Minibinder design against NADH-quinone oxidoreductase subunit E

The target was subunit E of bacterial NADH-quinone oxidoreductase, the respiratory enzyme known as complex I.

Target sequence: MKVSFSPKALKEFNSFEGLFDNPKSRLLPTLHLAQREFGHLSTEVIDYVAALLNLPSAKVMQVASFYTMLHKKSVGKYEVTICTNITCAMMKSRELLAHTLKKLNVKEKDMTQDKKFTIRREECLGACDKAPALRINDTYYYNVTPEKLDKILESLPS

The starting binder was a 63-residue miniprotein with two helices: DRIEILKELIKEAEENIKDLKKLVRKTKHKDKKKYKNYIRLLRESQRDLIGLRRRLIEMIKNQ

Folding the sequences together gives this model.
């Protein structure tokens, strides 16, 4: 199935040539635009972005894979990222991850059936002095117990 | 190779931030629509820079 930007998205993409001279400088802005337009960066979307920028698809895929703000598959309304580096693990972050997956009856990186949550791990959120730490979309939470997490998840609107 | 890709992306994000700050200054009192768009892009690039730097540190530690 063919993927293409809407006219509005294409106008924004075309404006990048006036803002950023190098196709490599346009890569991240274009990937953010594509994620807004299509919801996630499927292989088809990545190939489309690569063609627009005249960059190798493999390189664009690598960038999308390395950067956690870019989603290669559909994610729930709330993406819960739990820090699991060794310092956070000593503060029971892996138990918190296991609790969350069990409570929501979901495998890591999969979407809950109601499409509300996706749970993932990340080795460092930059907040290990306040472990266990997690991020929900753009909001950081610190010193999170299983009970505190339950309350946080219950507070999030559908 | 992955580390070098991240370093390149960081450099590109830093350059984009520099260019966008100039555009924000140029449009603040002249074109409110462009100003708002450039602020949005600037904030996006600043978040990218932070995230990319965190990712780079993580990859170096895991070598």
């Amino acid at each position: 199935m063919k993927v293409s930007f809407s006219p509005k998205a294409l106008k924004e993409f075309n404006s990048f040539e006036g803002l950023f001279d190098n196709p490599k400088s346009r890569l991240l802005p274009t990937l953010h635009l594509a994620q807004r337009e299509f919801g996630h960066l499927s292989t088809e979307v990545i190939d489309y972005v690569a063609a627009l920028l005249n960059l190798p698809s493999a390189k664009v895929m690598q960038v999308a894979s390395f950067y956690t703000m870019l989603h290669k598959k559909s994610v729930g309304k709330y993406e819960v990222t739990i820090c699991t580096n060794i310092t956070c693990a000593m503060m029971k972050s892996r138990e918190l991850l296991a609790h969350t997956l069990k409570k929501l009856n979901v495998k890591e990186k999969d979407m809950t059936q109601d499409k509300k949550f996706t749970i993932r791990r990340e080795e460092c959120l930059g907040a290990c002095d306040k472990a266990p730490a997690l991020r929900i979309n753009d909001t950081y939470y610190y010193n999170v117990t299983p009970e505190k997490l339950d309350k946080i998840l219950e507070s999030l609107p559908s | 190779d992955r580390i070098e890709i991240l370093k390149e992306l960081i450099k590109e994000a830093e350059e984009n931030i520099k260019d966008l700050k100039k555009l924000v200054r140029k449009t603040k009192h002249k074109d409110k629509k462009k100003y708002k768009n450039y602020i949005r892009l600037l904030r996006e690039s600043q978040r990218d820079l932070i995230g990319l730097r965190r990712r780079l540190i993580e990859m170096i530690k895991n070598q």

The site included a nonpolar stretch (L28, V63, F66, Y67), a second patch around F16, L19 and F20, and polar residues such as K24, S25, H32, R36 and K59. Letter-and-number names always refer to the target, while binder residues are given by position.

All structures and binding effects reported here were computed, not measured. Each design was made from and compared with the template, the best binder up to that point, and its mutations were carried forward only where stated.

1. Introducing L to N at position 9 and E to D at position 58 sharply lowered predicted binding. The first-helix leucine had rested against target L28 and V63, while the second-helix glutamate lay near the like-charged E122. The variant could not be placed reliably, so its contacts were unknown, but a polar amide plausibly suited that greasy spot poorly.

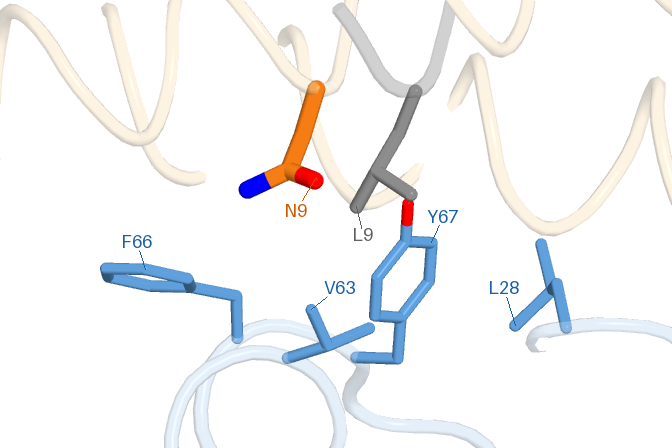
L to N at position 9 beside L28, V63, F66 and Y67, with the old side chain gray, the new one orange and target residues blue. Throughout, dashed lines are the polar contacts of just the one model drawn; the discussion ignores those that don't recur across predictions.

2. With D to F at position 48, R to I at position 54 and E to Y at position 58, the modelled hold was far weaker. In the template, the aspartate hydrogen-bonded to H32 and Y67, and the arginine to Y140 and the L125 backbone. Neither replacement side chain could make such bonds, though no dependable pose emerged to show what happened.

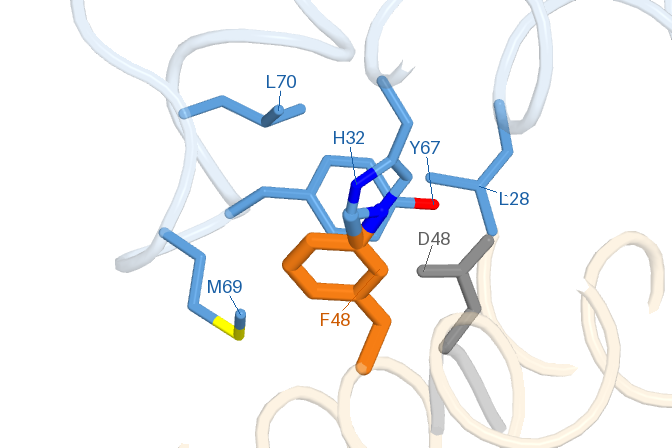
D to F at position 48, with target L28, H32, Y67, M69 and L70.

3. Checked in silico, L to V at position 6 with E to K at position 12 looked like a downgrade. The valine made fuller contact with F66, and the lysine lay against K24 and S25 as the glutamate had. Placing a positive charge beside K24 may have been the cost.

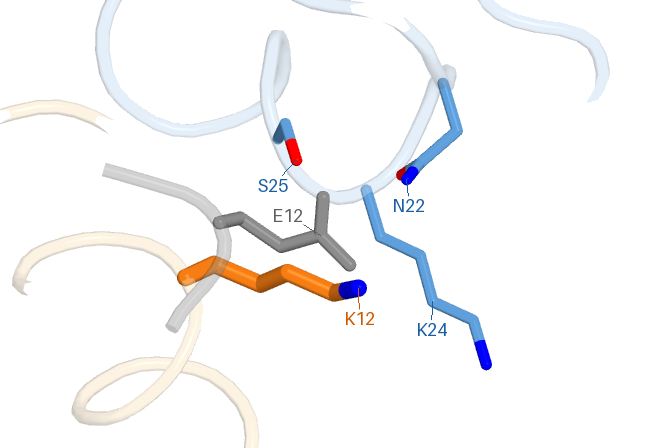
E to K at position 12, with target N22, K24 and S25.

4. Introducing E to D at position 8 and R to Q at position 40 lowered predicted binding. The shorter aspartate lost the salt bridges to K24 and K59, and the neutral glutamine lost the one to E12. The aspartate at position 48 also lost its hydrogen bond to Y67. Added nonpolar contacts around F66 apparently did not compensate.

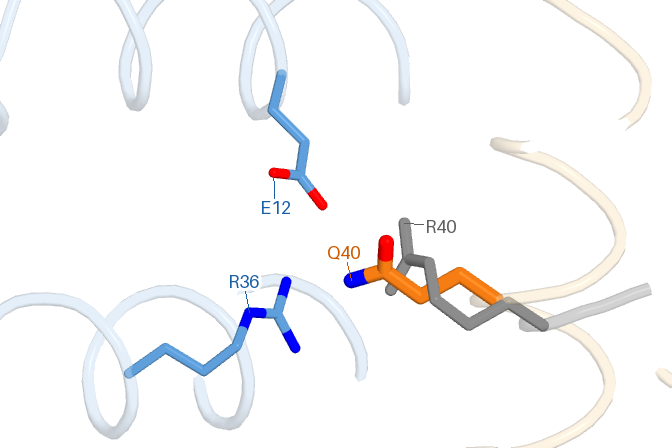
R to Q at position 40, with target E12 and R36.

5. With D to I at position 19 and D to F at position 48, the computed hold was weaker. The isoleucine reached F20, and the phenylalanine lay against L28, Y67 and L70, but the hydrogen bonds to H32 and Y67 vanished and the binder shifted. This suggested that the site around position 48 needed a polar partner as well as packing.

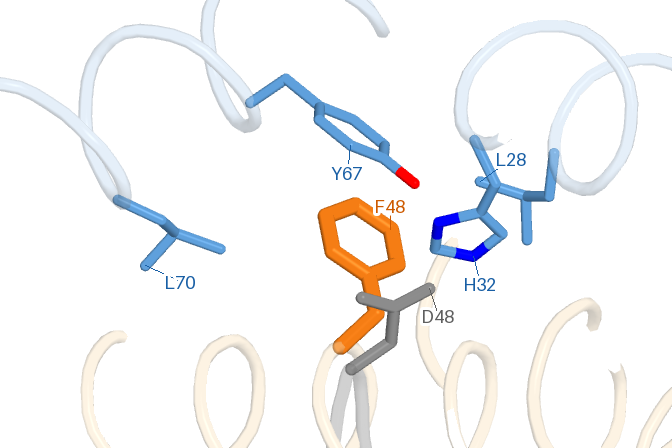
D to F at position 48, with target L28, H32, Y67 and L70, the old binder overlaid on the new pose.

6. In silico, L to I at position 6, E to H at position 12 and R to Q at position 55 looked like an upgrade. The isoleucine still only grazed F66, while the histidine added a hydrogen bond to S25. The glutamine kept the arginine's bond to the F66 backbone and added hydrogen bonding to T68 and contact with Y67. Either polar gain could have helped, and all three mutations entered the template.

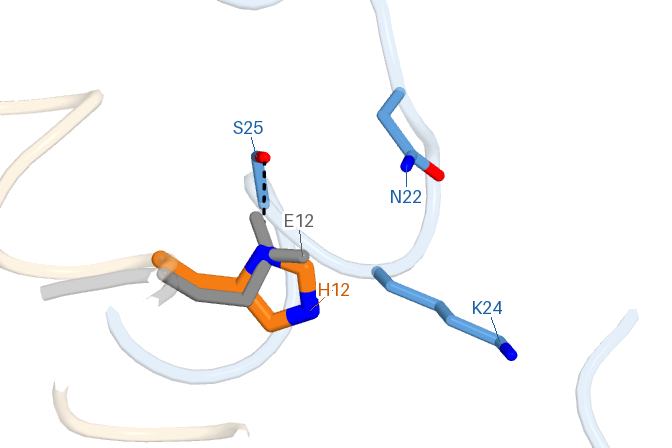
E to H at position 12, with target N22, K24 and S25.

7. Introducing R to Y at position 40 and L to K at position 52 reduced predicted binding. The binder took a different pose. The tyrosine traded the E12 salt bridge for contact with H32, M69 and D138, and the lysine left Y67 for F66 and a salt bridge with E122. The new partners probably reflected displacement more than a better fit.

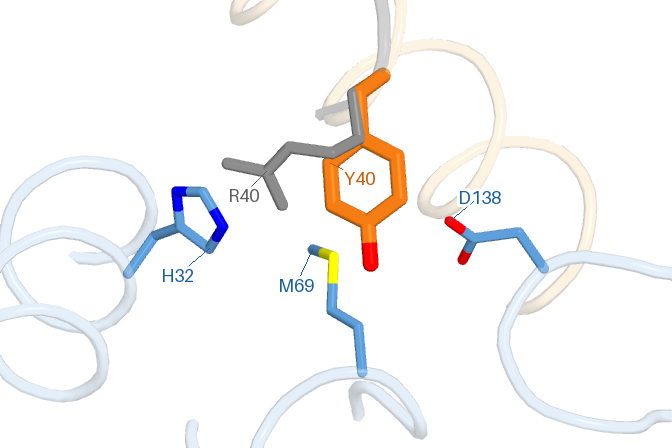
R to Y at position 40, with target H32, M69 and D138, the old binder overlaid on the new pose.

8. With G to L at position 51 and Q to R at position 55, the modelled hold was weaker. The leucine met Y67, which the glycine had only brushed, but the arginine lost the glutamine's hydrogen bonds to F66 and T68. That loss, or crowding by the leucine, could have explained the drop.

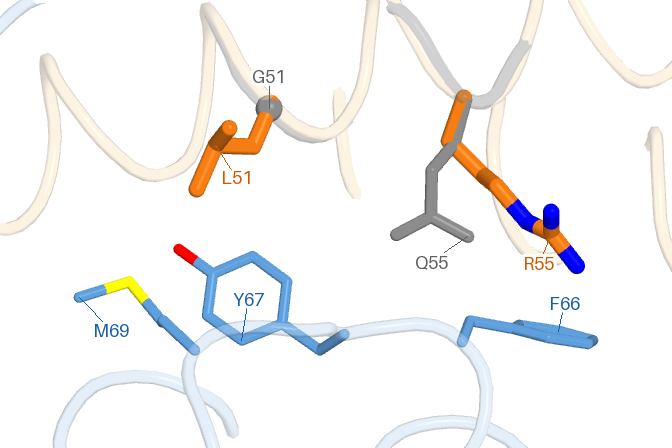
Q to R at position 55 and G to L at position 51, with target F66, Y67 and M69, the old binder overlaid on the new pose.

9. Checked computationally, L to A at position 41 with E to R at position 44 looked like a major downgrade. The alanine no longer reached F16. The charge reversal replaced a salt bridge to R36 with one to D138, and position 40 lost its bridge to E12. This part of the second helix seemed to depend on its nonpolar contact, its charge pairing or both.

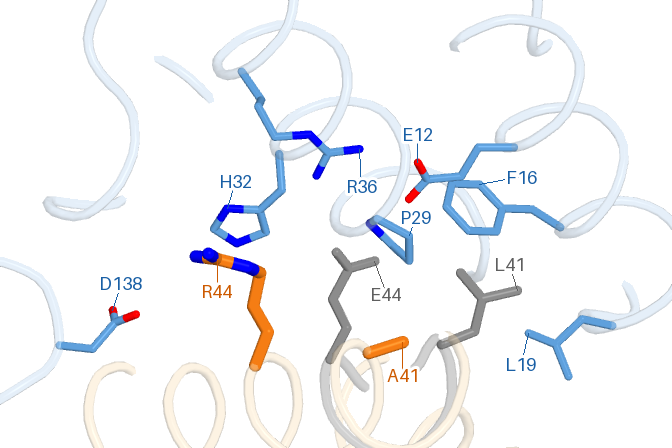
E to R at position 44 and L to A at position 41, with target E12, F16, H32, R36 and D138.

10. Introducing D to S at position 1 and I to L at position 5 raised predicted binding. Position 1 made no lasting target contact either way. The leucine kept Q62 and F66 and also reached V63, so a closer nonpolar fit was a plausible, though not isolated, cause. Both mutations joined the template.

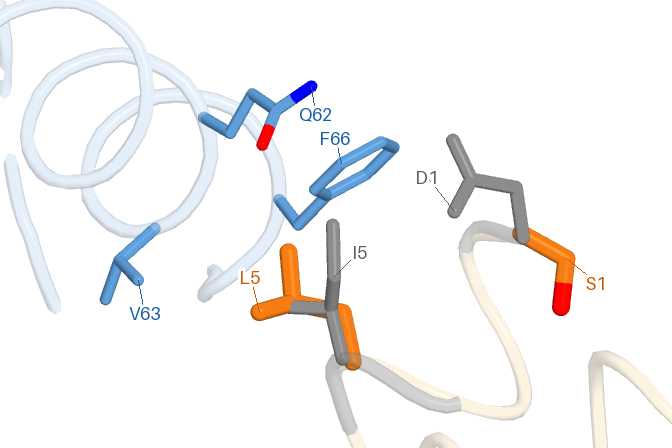
I to L at position 5 and D to S at position 1, with target Q62, V63 and F66.

11. With H to M at position 12 and D to Q at position 48, the computed hold was weaker. The binder docked differently, with the methionine leaving K24 and S25 for Q62, V63 and F66. The glutamine bonded to the F66 backbone instead of H32 and Y67. The original polar residues may have helped fix the binder's register.

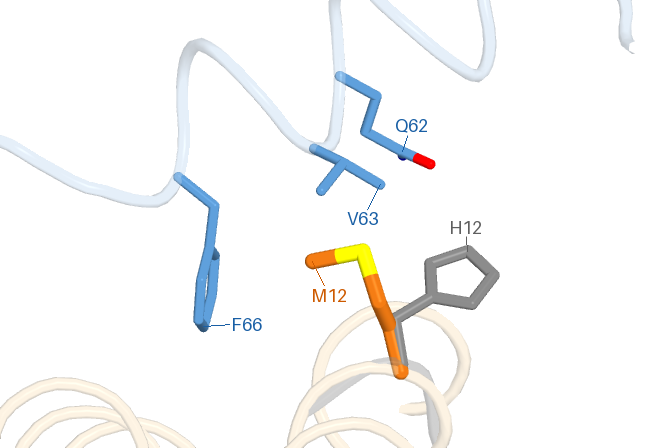
H to M at position 12, with target Q62, V63 and F66, the old binder overlaid on the new pose.

12. In silico, E to W at position 8, Y to W at position 38 and R to S at position 47 looked like a severe downgrade. Position 8 still touched K24 but lost its salt bridges, and position 38 stayed against L19. The serine exchanged M69 for L125 and a hydrogen bond to the C124 backbone. The lost charge pairs were a likely cost, as was position 41 losing contact with F16.

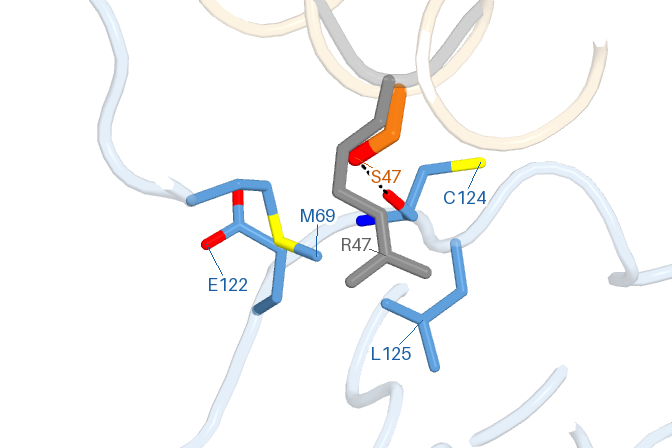
R to S at position 47, with target M69, E122, C124 and L125, the old binder overlaid on the new pose.

13. Introducing L to Y at position 20 and Y to T at position 38 greatly lowered predicted binding. The new tyrosine kept F20 and added L19, but the small threonine lost the old tyrosine's contact with L19. Covering this patch from the first helix apparently could not replace covering it from the second.

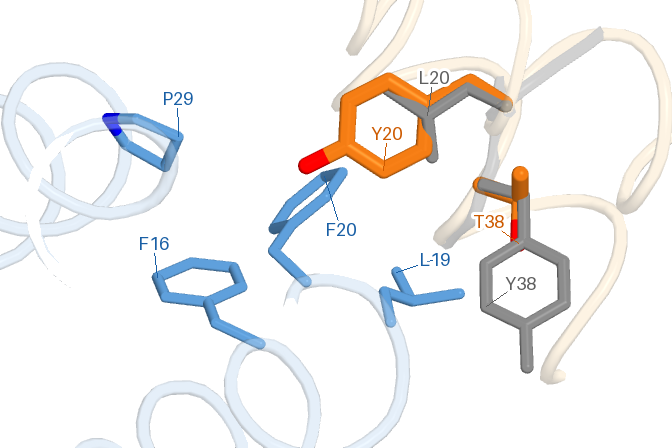
L to Y at position 20 and Y to T at position 38, with target F16, L19 and F20, the old binder overlaid on the new pose.

14. With R to G at position 40 and L to V at position 52, the modelled hold was much weaker. The glycine gave up the E12 salt bridge, while the valine still touched Y67. Both residues also favor helices less than those they replaced, which may have added to the loss.

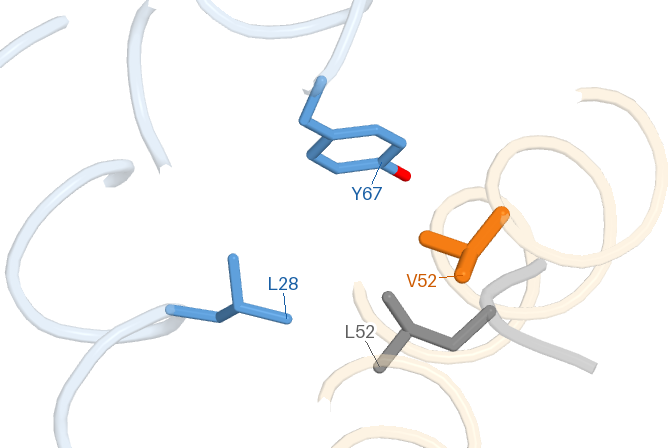
L to V at position 52, with target L28 and Y67.

15. Checked in silico, R to M at position 2 with Q to R at position 55 looked like a downgrade. The methionine gained contact with Q62 and F66, but the arginine lost the bond to the F66 backbone, and position 9 slipped off L28. Together with design 8, this pointed toward glutamine at position 55, although neither design changed it alone.

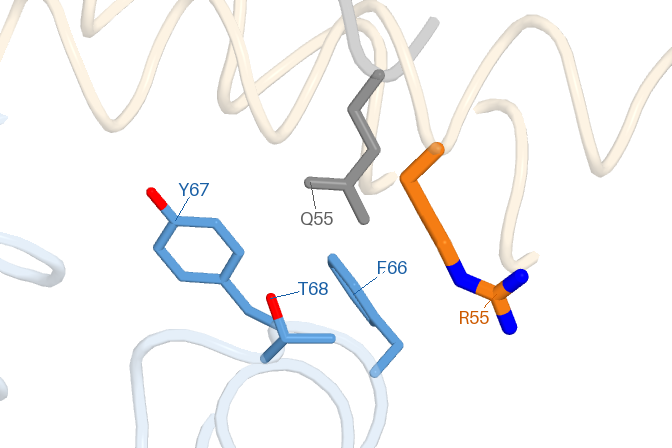
Q to R at position 55, with target F66, Y67 and T68.

16. Introducing L to W at position 52 and Q to T at position 55 cut predicted binding steeply. The tryptophan spread from Y67 onto F66 and L70, and the threonine lost the F66 backbone bond. The binder shifted, breaking contacts with V63, S25 and L28 elsewhere. The large ring may have levered it out of place.

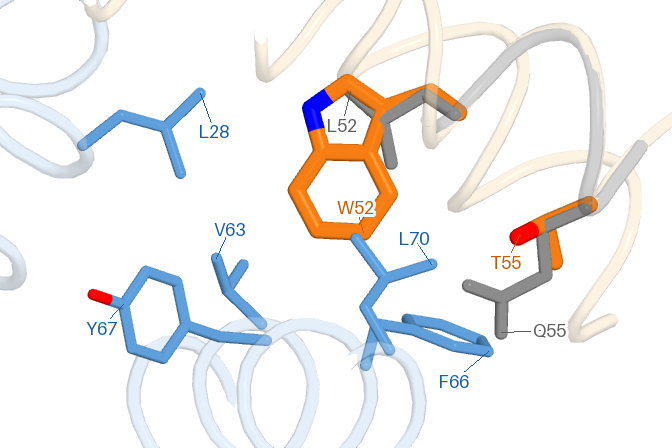
L to W at position 52 and Q to T at position 55, with target F66, Y67 and L70, the old binder overlaid on the new pose.

17. With N to D at position 16 and E to L at position 44, the computed hold was far weaker. Contacts with F20 and H32 survived, but the polar links did not. The aspartate, lacking an amide donor, lost the hydrogen bond to the S25 backbone, and the leucine could not pair with R36.

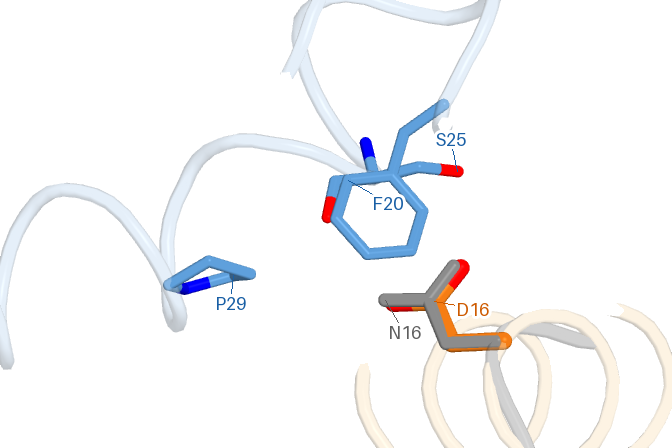
N to D at position 16, with target F20, S25 and P29, the old binder overlaid on the new pose.

18. In silico, H to T at position 12, D to N at position 48 and Q to L at position 55 looked like a large downgrade. The threonine and leucine stayed in contact but lost hydrogen bonds to the K24 and F66 backbones, respectively. The asparagine still bonded to H32 and Y67, though without a charge. The contacts did not single out a cause.

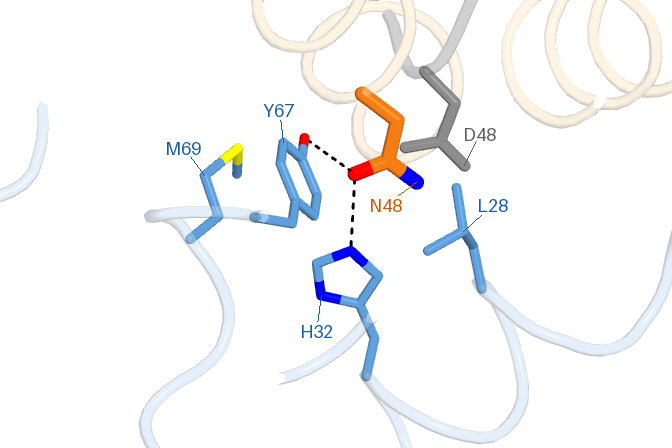
D to N at position 48, with target L28, H32, Y67 and M69.

19. Introducing D to N at position 19 and L to H at position 23 raised predicted binding. The asparagine only skimmed L19 and D21, though removing a negative charge near D21 may have helped. Where the leucine had grazed L19, the histidine sat against it and hydrogen-bonded to the G18 backbone. Both mutations were kept.

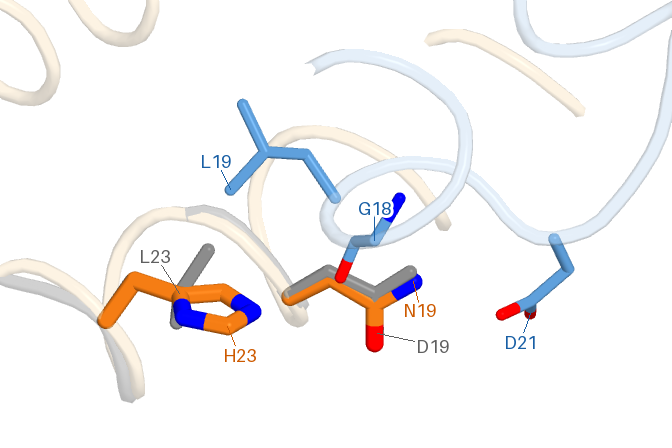
L to H at position 23 and D to N at position 19, with target G18, L19 and D21, the old binder overlaid on the new pose.

Design 19 was the best overall, carrying its own mutations and those of designs 6 and 10. It was predicted to bind far better than the starting binder, with a confidently modelled interface.

Final sequence: SRIELIKELIKHAEENIKNLKKHVRKTKHKDKKKYKNYIRLLRESQRDLIGLRRQLIEMIKNQ

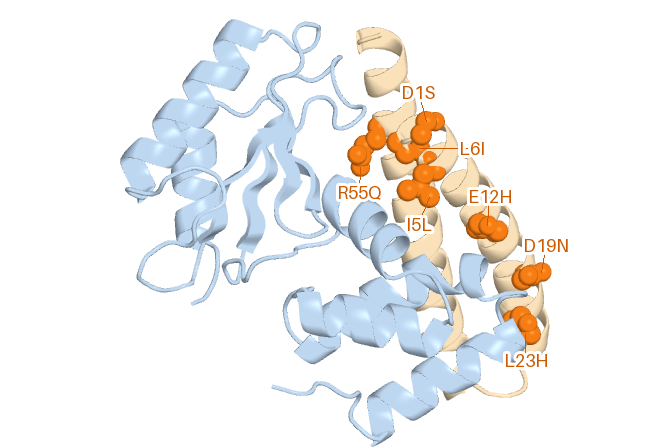
The final complex, with the target pale blue, the binder pale orange and side chains that differ from the start as orange spheres.

Because mutations always came in groups, the preferences at single positions remained inferences. The predictions favored leucines at positions 5, 9 and 52 against the V63, F66 and Y67 surface. At the other patch, they favored leucines at positions 20 and 41 and tyrosine at position 38, covering F20, F16 and L19.

Around these, the predictions favored matched polar side chains: aspartate at position 48 for H32 and Y67, glutamates at position 8 for K24 and K59 and at position 44 for R36, and arginine at position 40 for E12. They also favored hydrogen-bond donors facing exposed target backbone, with asparagine at position 16, histidine at position 23 and glutamine at position 55, along with histidine at position 12 beside S25.

The changes to avoid, by these predictions, were trading those polar links for nonpolar bulk, removing or reversing paired charges, shrinking the side chains over F16 and L19, and putting a charged or oversized residue at position 52.